Reading a nanobody interface on thymidylate synthase

The target is thymidylate synthase from Nonlabens, or possibly one domain of it. The binding site spans a strand and the helices and loop around it.

Target sequence: MLSITYYDLSYVELFVFPKYMIAQVKNGTILEPENNDELNKIAQRHFAGKNFVYISNRVFEYNVSPMTYIETSKISNLKGMVIVTNTEIGKKTAIFESKFYSKDFMVVSTVEDAINWAVHLLEKFE

Starting nanobody: QLQLVESGGGLVQAGGSLRLSCTASGFSAVMGWFRQGPGKEREFVASIVVIDGSTYYADSVKGRFTISRDNAKNTLYLQMNSLKSEDTAVYYCAASTSLKDAKSPDPVKYDYWGKGTRVTVSS

Here is the predicted structure of the unmutated complex.
Amino acid sequence: MLSITYYDLSYVELFVFPKYMIAQVKNGTILEPENNDELNKIAQRHFAGKNFVYISNRVFEYNVSPMTYIETSKISNLKGMVIVTNTEIGKKTAIFESKFYSKDFMVVSTVEDAINWAVHLLEKFE
Amino acid sequence: QLQLVESGGGLVQAGGSLRLSCTASGFSAVMGWFRQGPGKEREFVASIVVIDGSTYYADSVKGRFTISRDNAKNTLYLQMNSLKSEDTAVYYCAASTSLKDAKSPDPVKYDYWGKGTRVTVSS
Repeated sequence: MLSITYYDLSYVELFVFPKYMIAQVKNGTILEPENNDELNKIAQRHFAGKNFVYISNRVFEYNVSPMTYIETSKISNLKGMVIVTNTEIGKKTAIFESKFYSKDFMVVSTVEDAINWAVHLLEKFE
Repeated sequence: QLQLVESGGGLVQAGGSLRLSCTASGFSAVMGWFRQGPGKEREFVASIVVIDGSTYYADSVKGRFTISRDNAKNTLYLQMNSLKSEDTAVYYCAASTSLKDAKSPDPVKYDYWGKGTRVTVSS
């Protein structure tokens, strides 16, 4: 049976699936370091010892600092990141951000494509 | 798995044109063309970033070759104009599922390869 856990935090909605999590940052959010720490703790709670993929569904556009990606690259069981965006500005932003993440990184225009990429990537580690 | 099938190779006279196609069976982040001429190592020709269409070319083909992609057909193209005898090679379609090395001419960064299509340019 597929298990899905949902978090409705003040700055983000999180959908946690067995092998990936989908984050939707809320409109008007300025992410602080404390927010990223909370997200990482939730990921560790659900994915300790298991490989996973993080999917950012950018319903509202926002930026991620280079330092955040550098720190996120150090999470050993996080095997890749996917940005979902369908605007030209969002695509250019995500492609630029990919340069700061040292593991597999993808930009797609639909959540379905992000999930397919995540599942396919994780097969490489099984 | 992602499978790549090239077509369009053949014999063409110097100064002529040829269009290669590569049909992909799955999703990729970067697609590209490489070639291997007689007695040479496999070399980069061109690449395209799937999501935004950004392109990169080896200096030896700039202005003569054009890489493009039809998103609906998931098909990569290489339009080769003003062909020279030096362009004689087996041409390979390649793909990577990650953006991390989109500009890299390094074939090791590409995870998936076609079997190649031969282009022979005669004088």

Numbering runs sequentially along each chain, with no antibody scheme. On the target, the strand carries Phe105, Met106 and Val107, the loop holds Ser102, Lys103 and Asp104, and the helices supply Lys91, Lys92, Ile95, Ser98, Lys99, Trp117 and Lys124. All structures and outcomes here are computed predictions, with no experiment to confirm them. Each mutant alters the nanobody and is compared with the best design so far.

Q: What does p.Val49Phe do, where the binder's valine just grazes target Ile95?

A: It underperforms in silico, and no reliable binding pose emerges. The ring may be too bulky beside this helix.

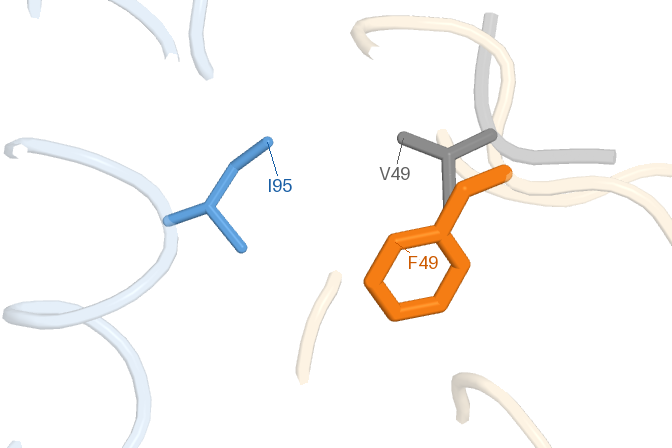
The change p.Val49Phe near target Ile95, with the old side chain gray, the new one orange and target residues blue. Dashes in these pictures mark polar contacts in a single prediction; the text follows the consensus of the predictions, so the two can differ.

Q: Binder Leu99 rests against target Ser98, Met106 and Val107, and shares a backbone hydrogen bond with Phe105. How does p.Leu99Tyr fare?

A: It is expected to reduce affinity sharply. The binder cannot be placed with confidence, perhaps because tyrosine fits poorly where the backbones meet.

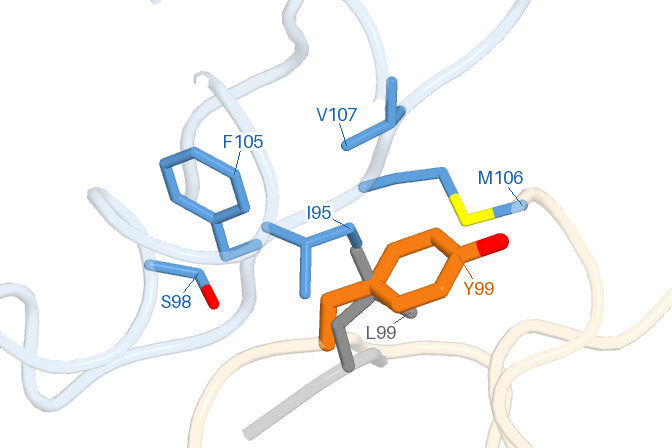
The change p.Leu99Tyr among target Ile95, Ser98 and Phe105 to Val107.

Q: What if p.Leu99Tyr comes with p.Ile51Val and p.Ala102Tyr? Binder Ile51 touches target Lys91, Ile95, Val107 and Val108, while Ala102 has no lasting partner.

A: This mutant underperforms badly in silico, again with an uncertain pose. Tyr99 could account for that alone, so the other changes cannot be judged.

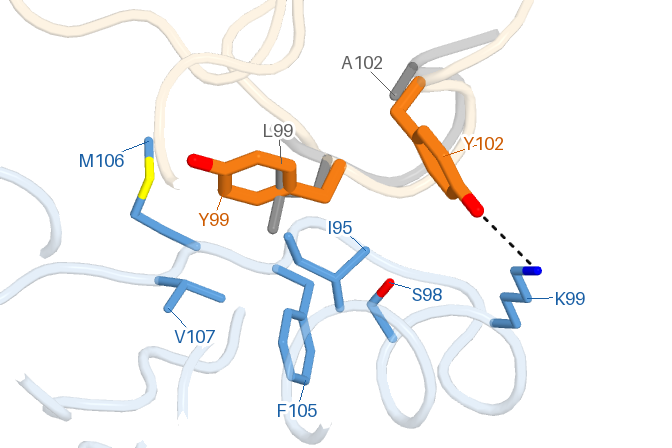
The changes p.Leu99Tyr and p.Ala102Tyr near target Ile95, Lys99 and Phe105.

Q: Binder Ser98 touches target Asp104 and hydrogen-bonds to the Phe105 backbone. What follows from p.Ser98Leu?

A: Predicted affinity falls steeply, and no dependable pose remains. Leucine lacks the hydroxyl that probably helps anchor the binder to the strand.

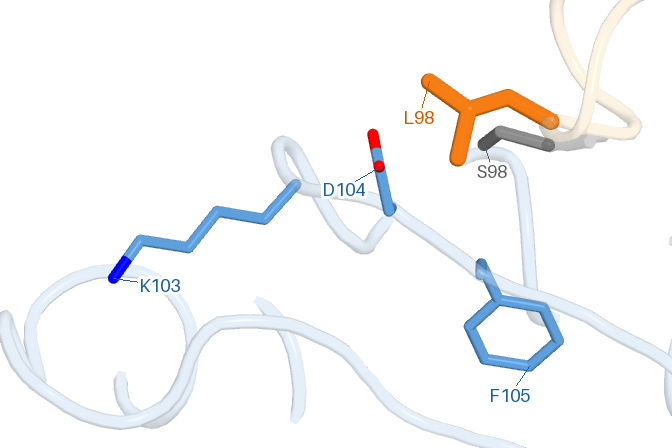
The change p.Ser98Leu, laid onto the earlier pose, beside target Lys103, Asp104 and Phe105.

Q: What about p.Lys100Trp, replacing a binder lysine that forms a salt bridge with target Asp104?

A: A large loss of affinity is expected, and the pose is unresolved. Tryptophan removes the charge and may be awkwardly large for this polar loop.

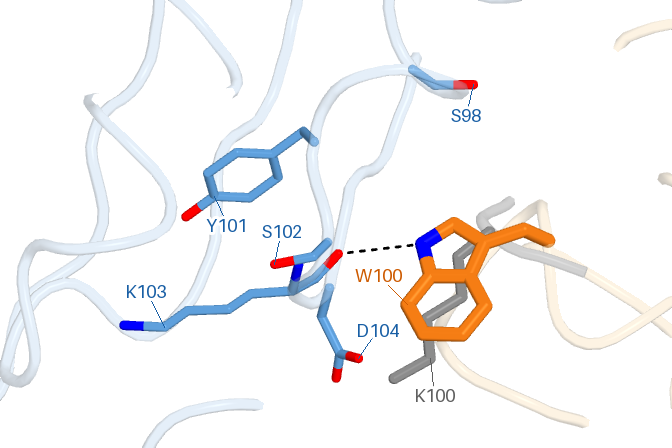
The change p.Lys100Trp beside target Ser102, Lys103 and Asp104.

Q: How does p.Leu99Asn compare with the leucine lying along the target strand?

A: It underperforms in silico. Asn99 makes hydrogen bonds with target Asp104 and Phe105, but the binder shifts. Despite new contacts elsewhere, its Ala29 leaves target Met106 and its Ile51 leaves Lys91 and Val108. Leucine's nonpolar packing probably helps set the pose.

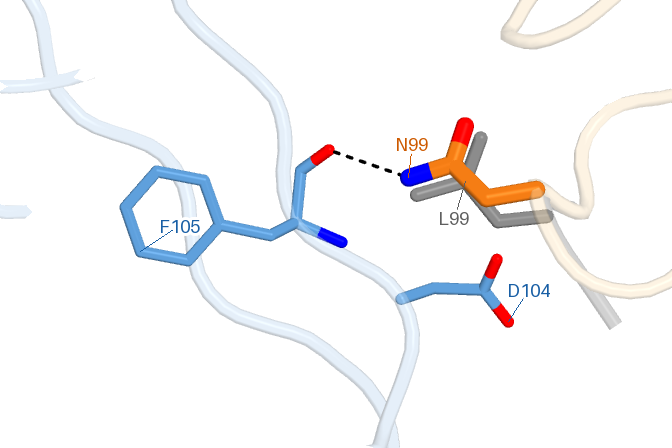
The change p.Leu99Asn near target Asp104 and Phe105, with the old binder laid onto the new pose.

Q: Binder Ala29 touches target Met106, Thr97 makes a backbone hydrogen bond to target Trp117, and Ser98 bonds to the strand. What do p.Ala29Val, p.Thr97Ile and p.Ser98Lys do together?

A: They are expected to reduce affinity greatly, and give no trustworthy pose. Losing the serine is a plausible cause, though no change is isolated.

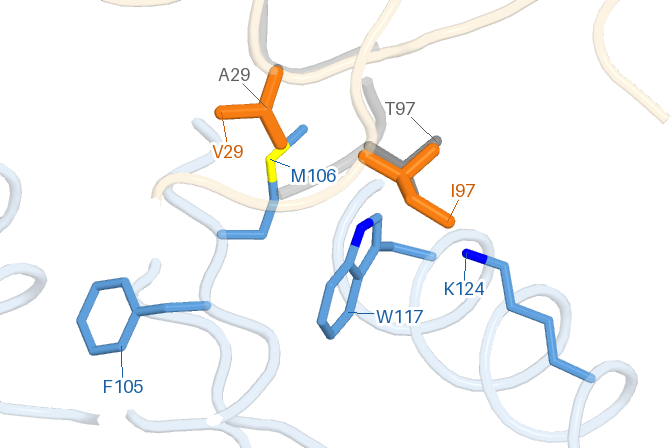
The changes p.Thr97Ile and p.Ala29Val, laid onto the earlier pose, near target Met106, Trp117 and Lys124.

Q: Binder Phe27 only brushes target Asp113. What is the effect of p.Phe27Trp?

A: The mutant underperforms in silico. Trp27 merely skims target Met106 and Asp113. Binder Ser98 and Leu99 gain contacts while Ile51 loses target Val108, a mixed picture that does not explain the decline.

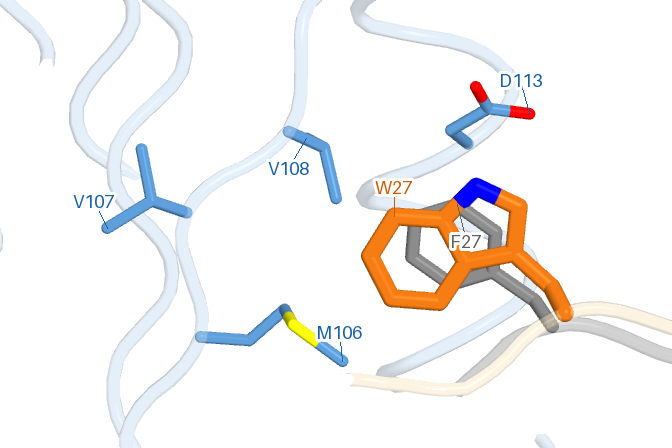
The change p.Phe27Trp near target Met106, Val108 and Asp113.

Q: What happens with p.Ile51Phe, where isoleucine spans the target's helix at Lys91 and Ile95 and its strand at Val107?

A: Modelled affinity drops a long way, with no settled pose. The space between helix and strand may be too tight for phenylalanine.

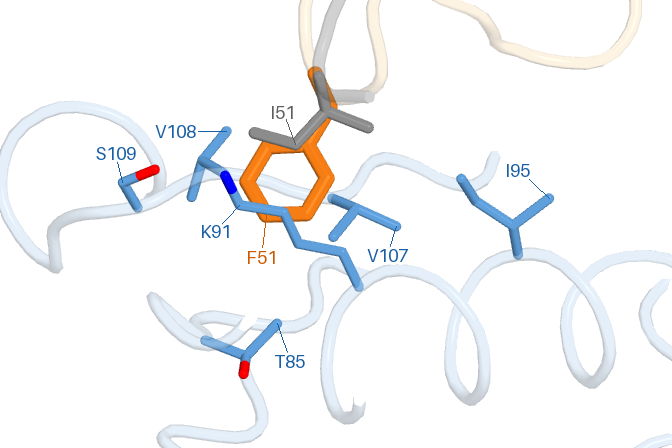
The change p.Ile51Phe among target Lys91, Ile95, Val107 and Val108.

Q: How does p.Leu99Phe do in leucine's place against target Ser98, Met106 and Val107?

A: It underperforms heavily in silico and has no convincing pose. Since phenylalanine lacks tyrosine's hydroxyl, the ring itself looks like the problem.

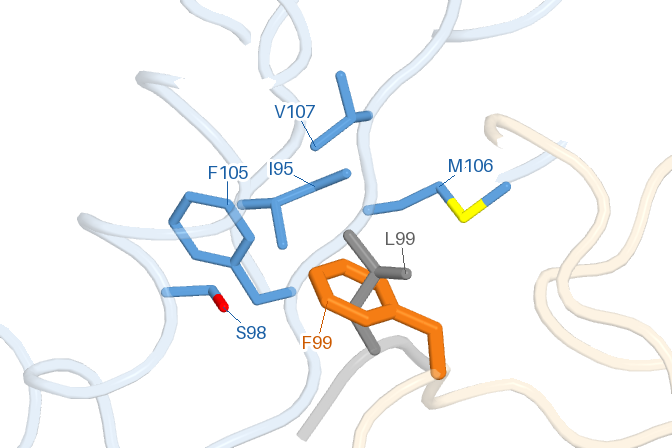
The change p.Leu99Phe among target Ile95, Ser98 and Phe105 to Val107.

Q: And p.Ile51Pro, at the isoleucine touching target Lys91, Ile95, Val107 and Val108?

A: This mutant outperforms the start in silico and becomes the best design so far. Pro51 keeps only Val107 from those partners, but binder Asp52 gains a salt bridge with target Lys92. Compact, rigid proline may position its neighbor for that pairing.

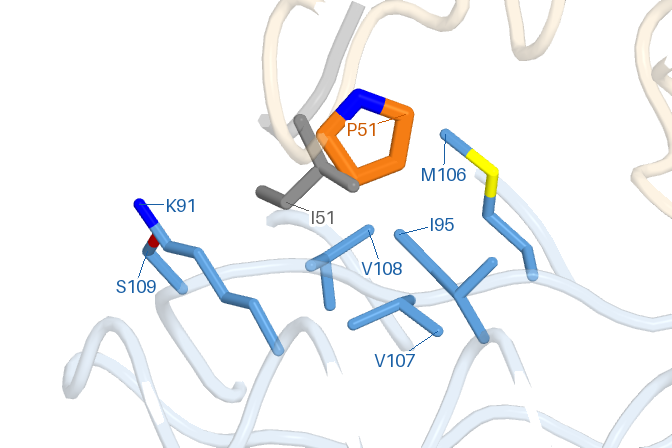
The change p.Ile51Pro near target Lys91, Ile95, Met106 and Val107.

Q: Binder Lys103 sits close to target Lys99. What does p.Lys103Phe bring?

A: It is expected to enhance affinity, and is kept alongside Pro51. Phe103 lies against target Ile95 and Lys99, and binder Ser98 gains a hydrogen bond to target Asp104. The likely benefit is trading repulsion between positive charges for nonpolar packing.

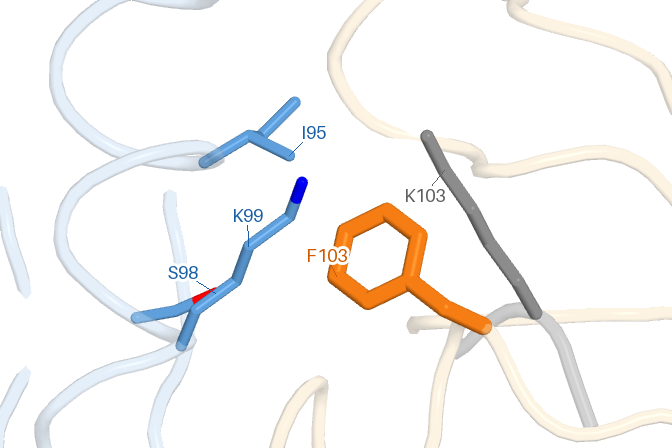
The change p.Lys103Phe beside target Ile95, Ser98 and Lys99.

Q: With binder Ser98 now bonded to both target Asp104 and the Phe105 backbone, how does p.Ser98Tyr fare?

A: In silico it underperforms by a wide margin, leaving the pose in doubt. As the leucine mutant also suggests, this spot seems to need a small polar side chain.

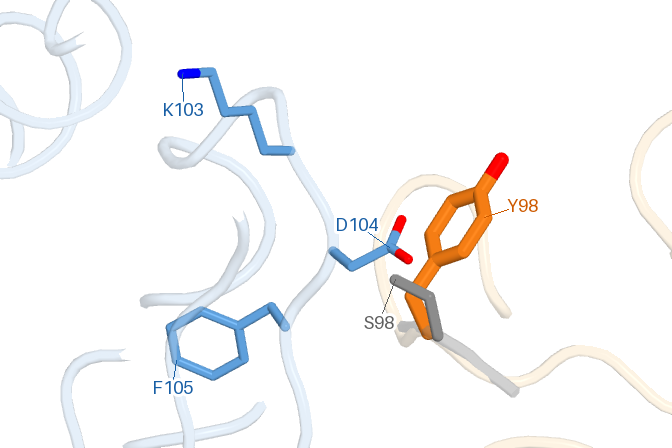
The change p.Ser98Tyr beside target Lys103, Asp104 and Phe105.

Q: Binder Leu99 now nestles against target Phe105, Met106 and Val107. What does p.Leu99Trp do?

A: Much weaker binding is predicted, with no clear placement. Tryptophan probably crowds the strand, as the other aromatics seem to.

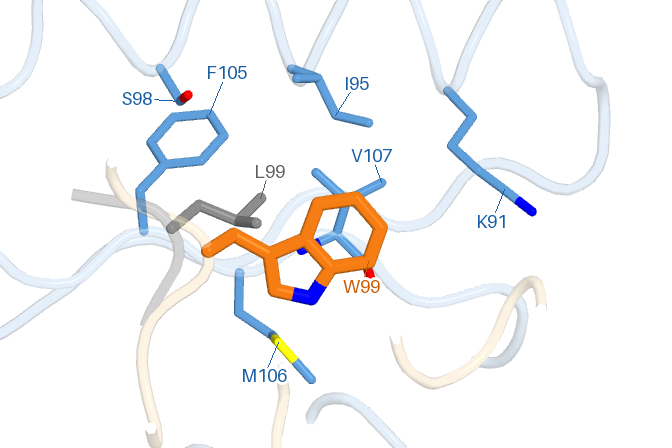
The change p.Leu99Trp among target Lys91, Ile95 and Phe105 to Val107.

Q: Binder Phe27 now contacts target Asn116, while Ser28 and Val49 graze target Met106 and Ile95 respectively. What comes of combining p.Phe27Asn, p.Ser28Thr and p.Val49Leu?

A: The mutant outperforms the best design so far in silico, and all three changes carry forward. Asn27 has no steady partner, Thr28 still only skims Met106, and Leu49 packs against Ile95. Binder Lys100 also gains contact with target Ser102. Leucine may fill a gap that suits neither valine nor phenylalanine, but the credit belongs to the set.

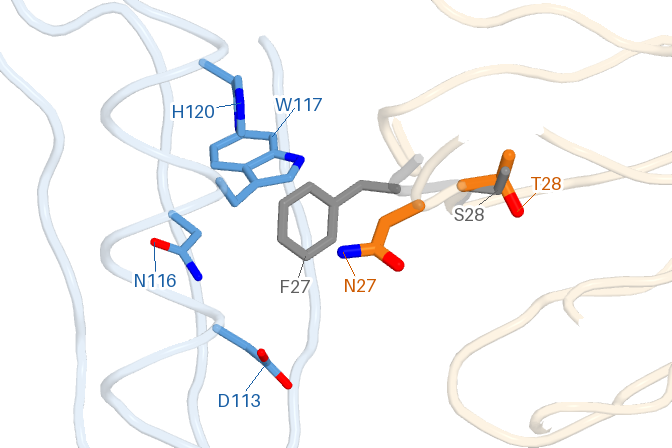
The changes p.Phe27Asn and p.Ser28Thr near target Asp113, Asn116, Trp117 and His120.

Q: At this stage binder Lys100 leans on target Ser102 and Lys103. How does p.Lys100Gln compare?

A: It is expected to reduce affinity. Gln100 hardly reaches target Lys103 and Asp104, and binder Ser98 loses its hydrogen bond to Asp104. Lysine's length or charge may steady this patch.

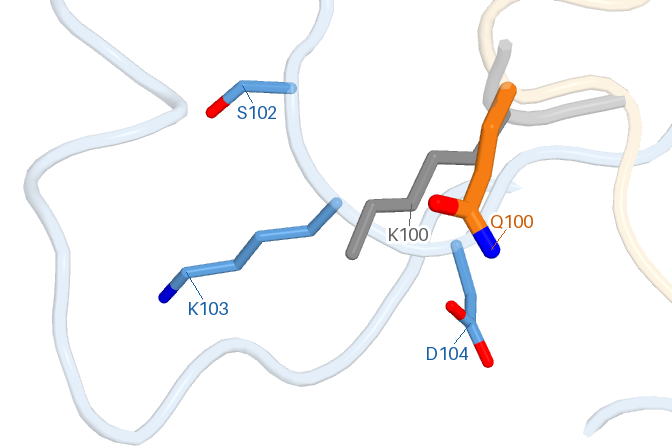
The change p.Lys100Gln beside target Ser102, Lys103 and Asp104.

Q: What does p.Leu99Tyr do in the current background, where leucine still lies along target Phe105 to Val107?

A: It underperforms severely in silico. This time there is a pose, in which Tyr99 keeps the strand contacts and reaches target Ile95. New contacts appear, including a salt bridge from binder Asp111 to target Lys124, but Pro51 loses target Met106 and Val107, and Phe103 loses target Lys99. The ring may wedge those neighbors away.

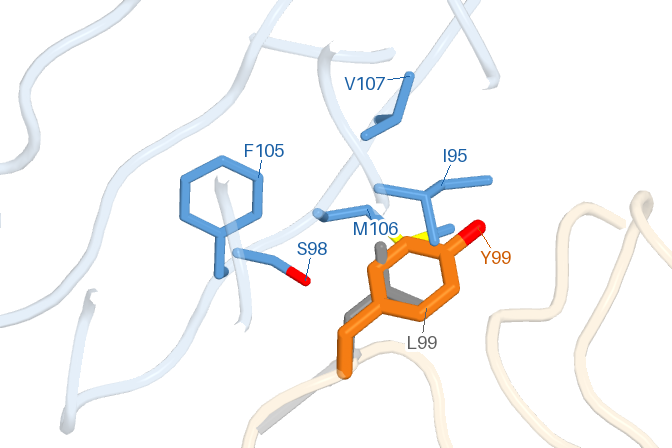
The change p.Leu99Tyr in this background, among target Ile95, Ser98 and Phe105 to Val107.

The best design overall carries p.Phe27Asn, p.Ser28Thr, p.Val49Leu, p.Ile51Pro and p.Lys103Phe. It far outperforms the start in silico, and its interface is predicted with confidence.

Final nanobody: QLQLVESGGGLVQAGGSLRLSCTASGNTAVMGWFRQGPGKEREFVASILVPDGSTYYADSVKGRFTISRDNAKNTLYLQMNSLKSEDTAVYYCAASTSLKDAFSPDPVKYDYWGKGTRVTVSS

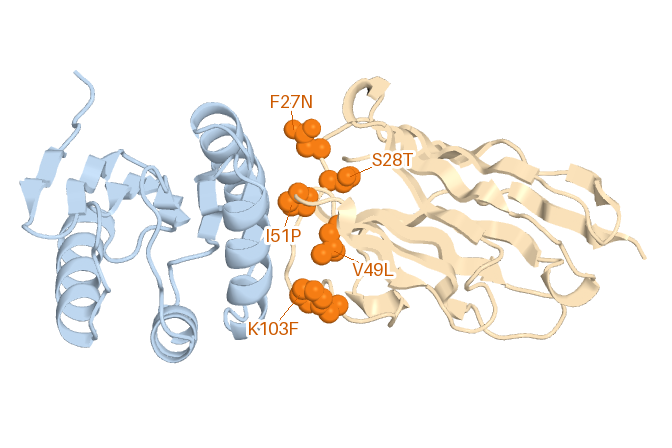
The final complex, with the target pale blue, the binder pale orange and side chains that differ from the start as orange spheres.

The predictions favor a binder anchored on the target strand by small, polar Ser98 and aliphatic Leu99, with Lys100 along the adjoining loop. Binder Ala29 against target Met106, and Thr97 bonded to target Trp117 and Lys124, extend the interface, though neither is tested alone.

Toward the helix, they favor compact Pro51, Asp52 paired with target Lys92, and nonpolar Phe103 against target Ile95 and Lys99. Leu49 also meets Ile95, but is supported only together with Asn27 and Thr28. On the binder, the predictions argue against aromatics at 49, 51 and 99, asparagine at 99, large residues at 98, tryptophan at 27, glutamine or tryptophan at 100, and a positive charge at 103.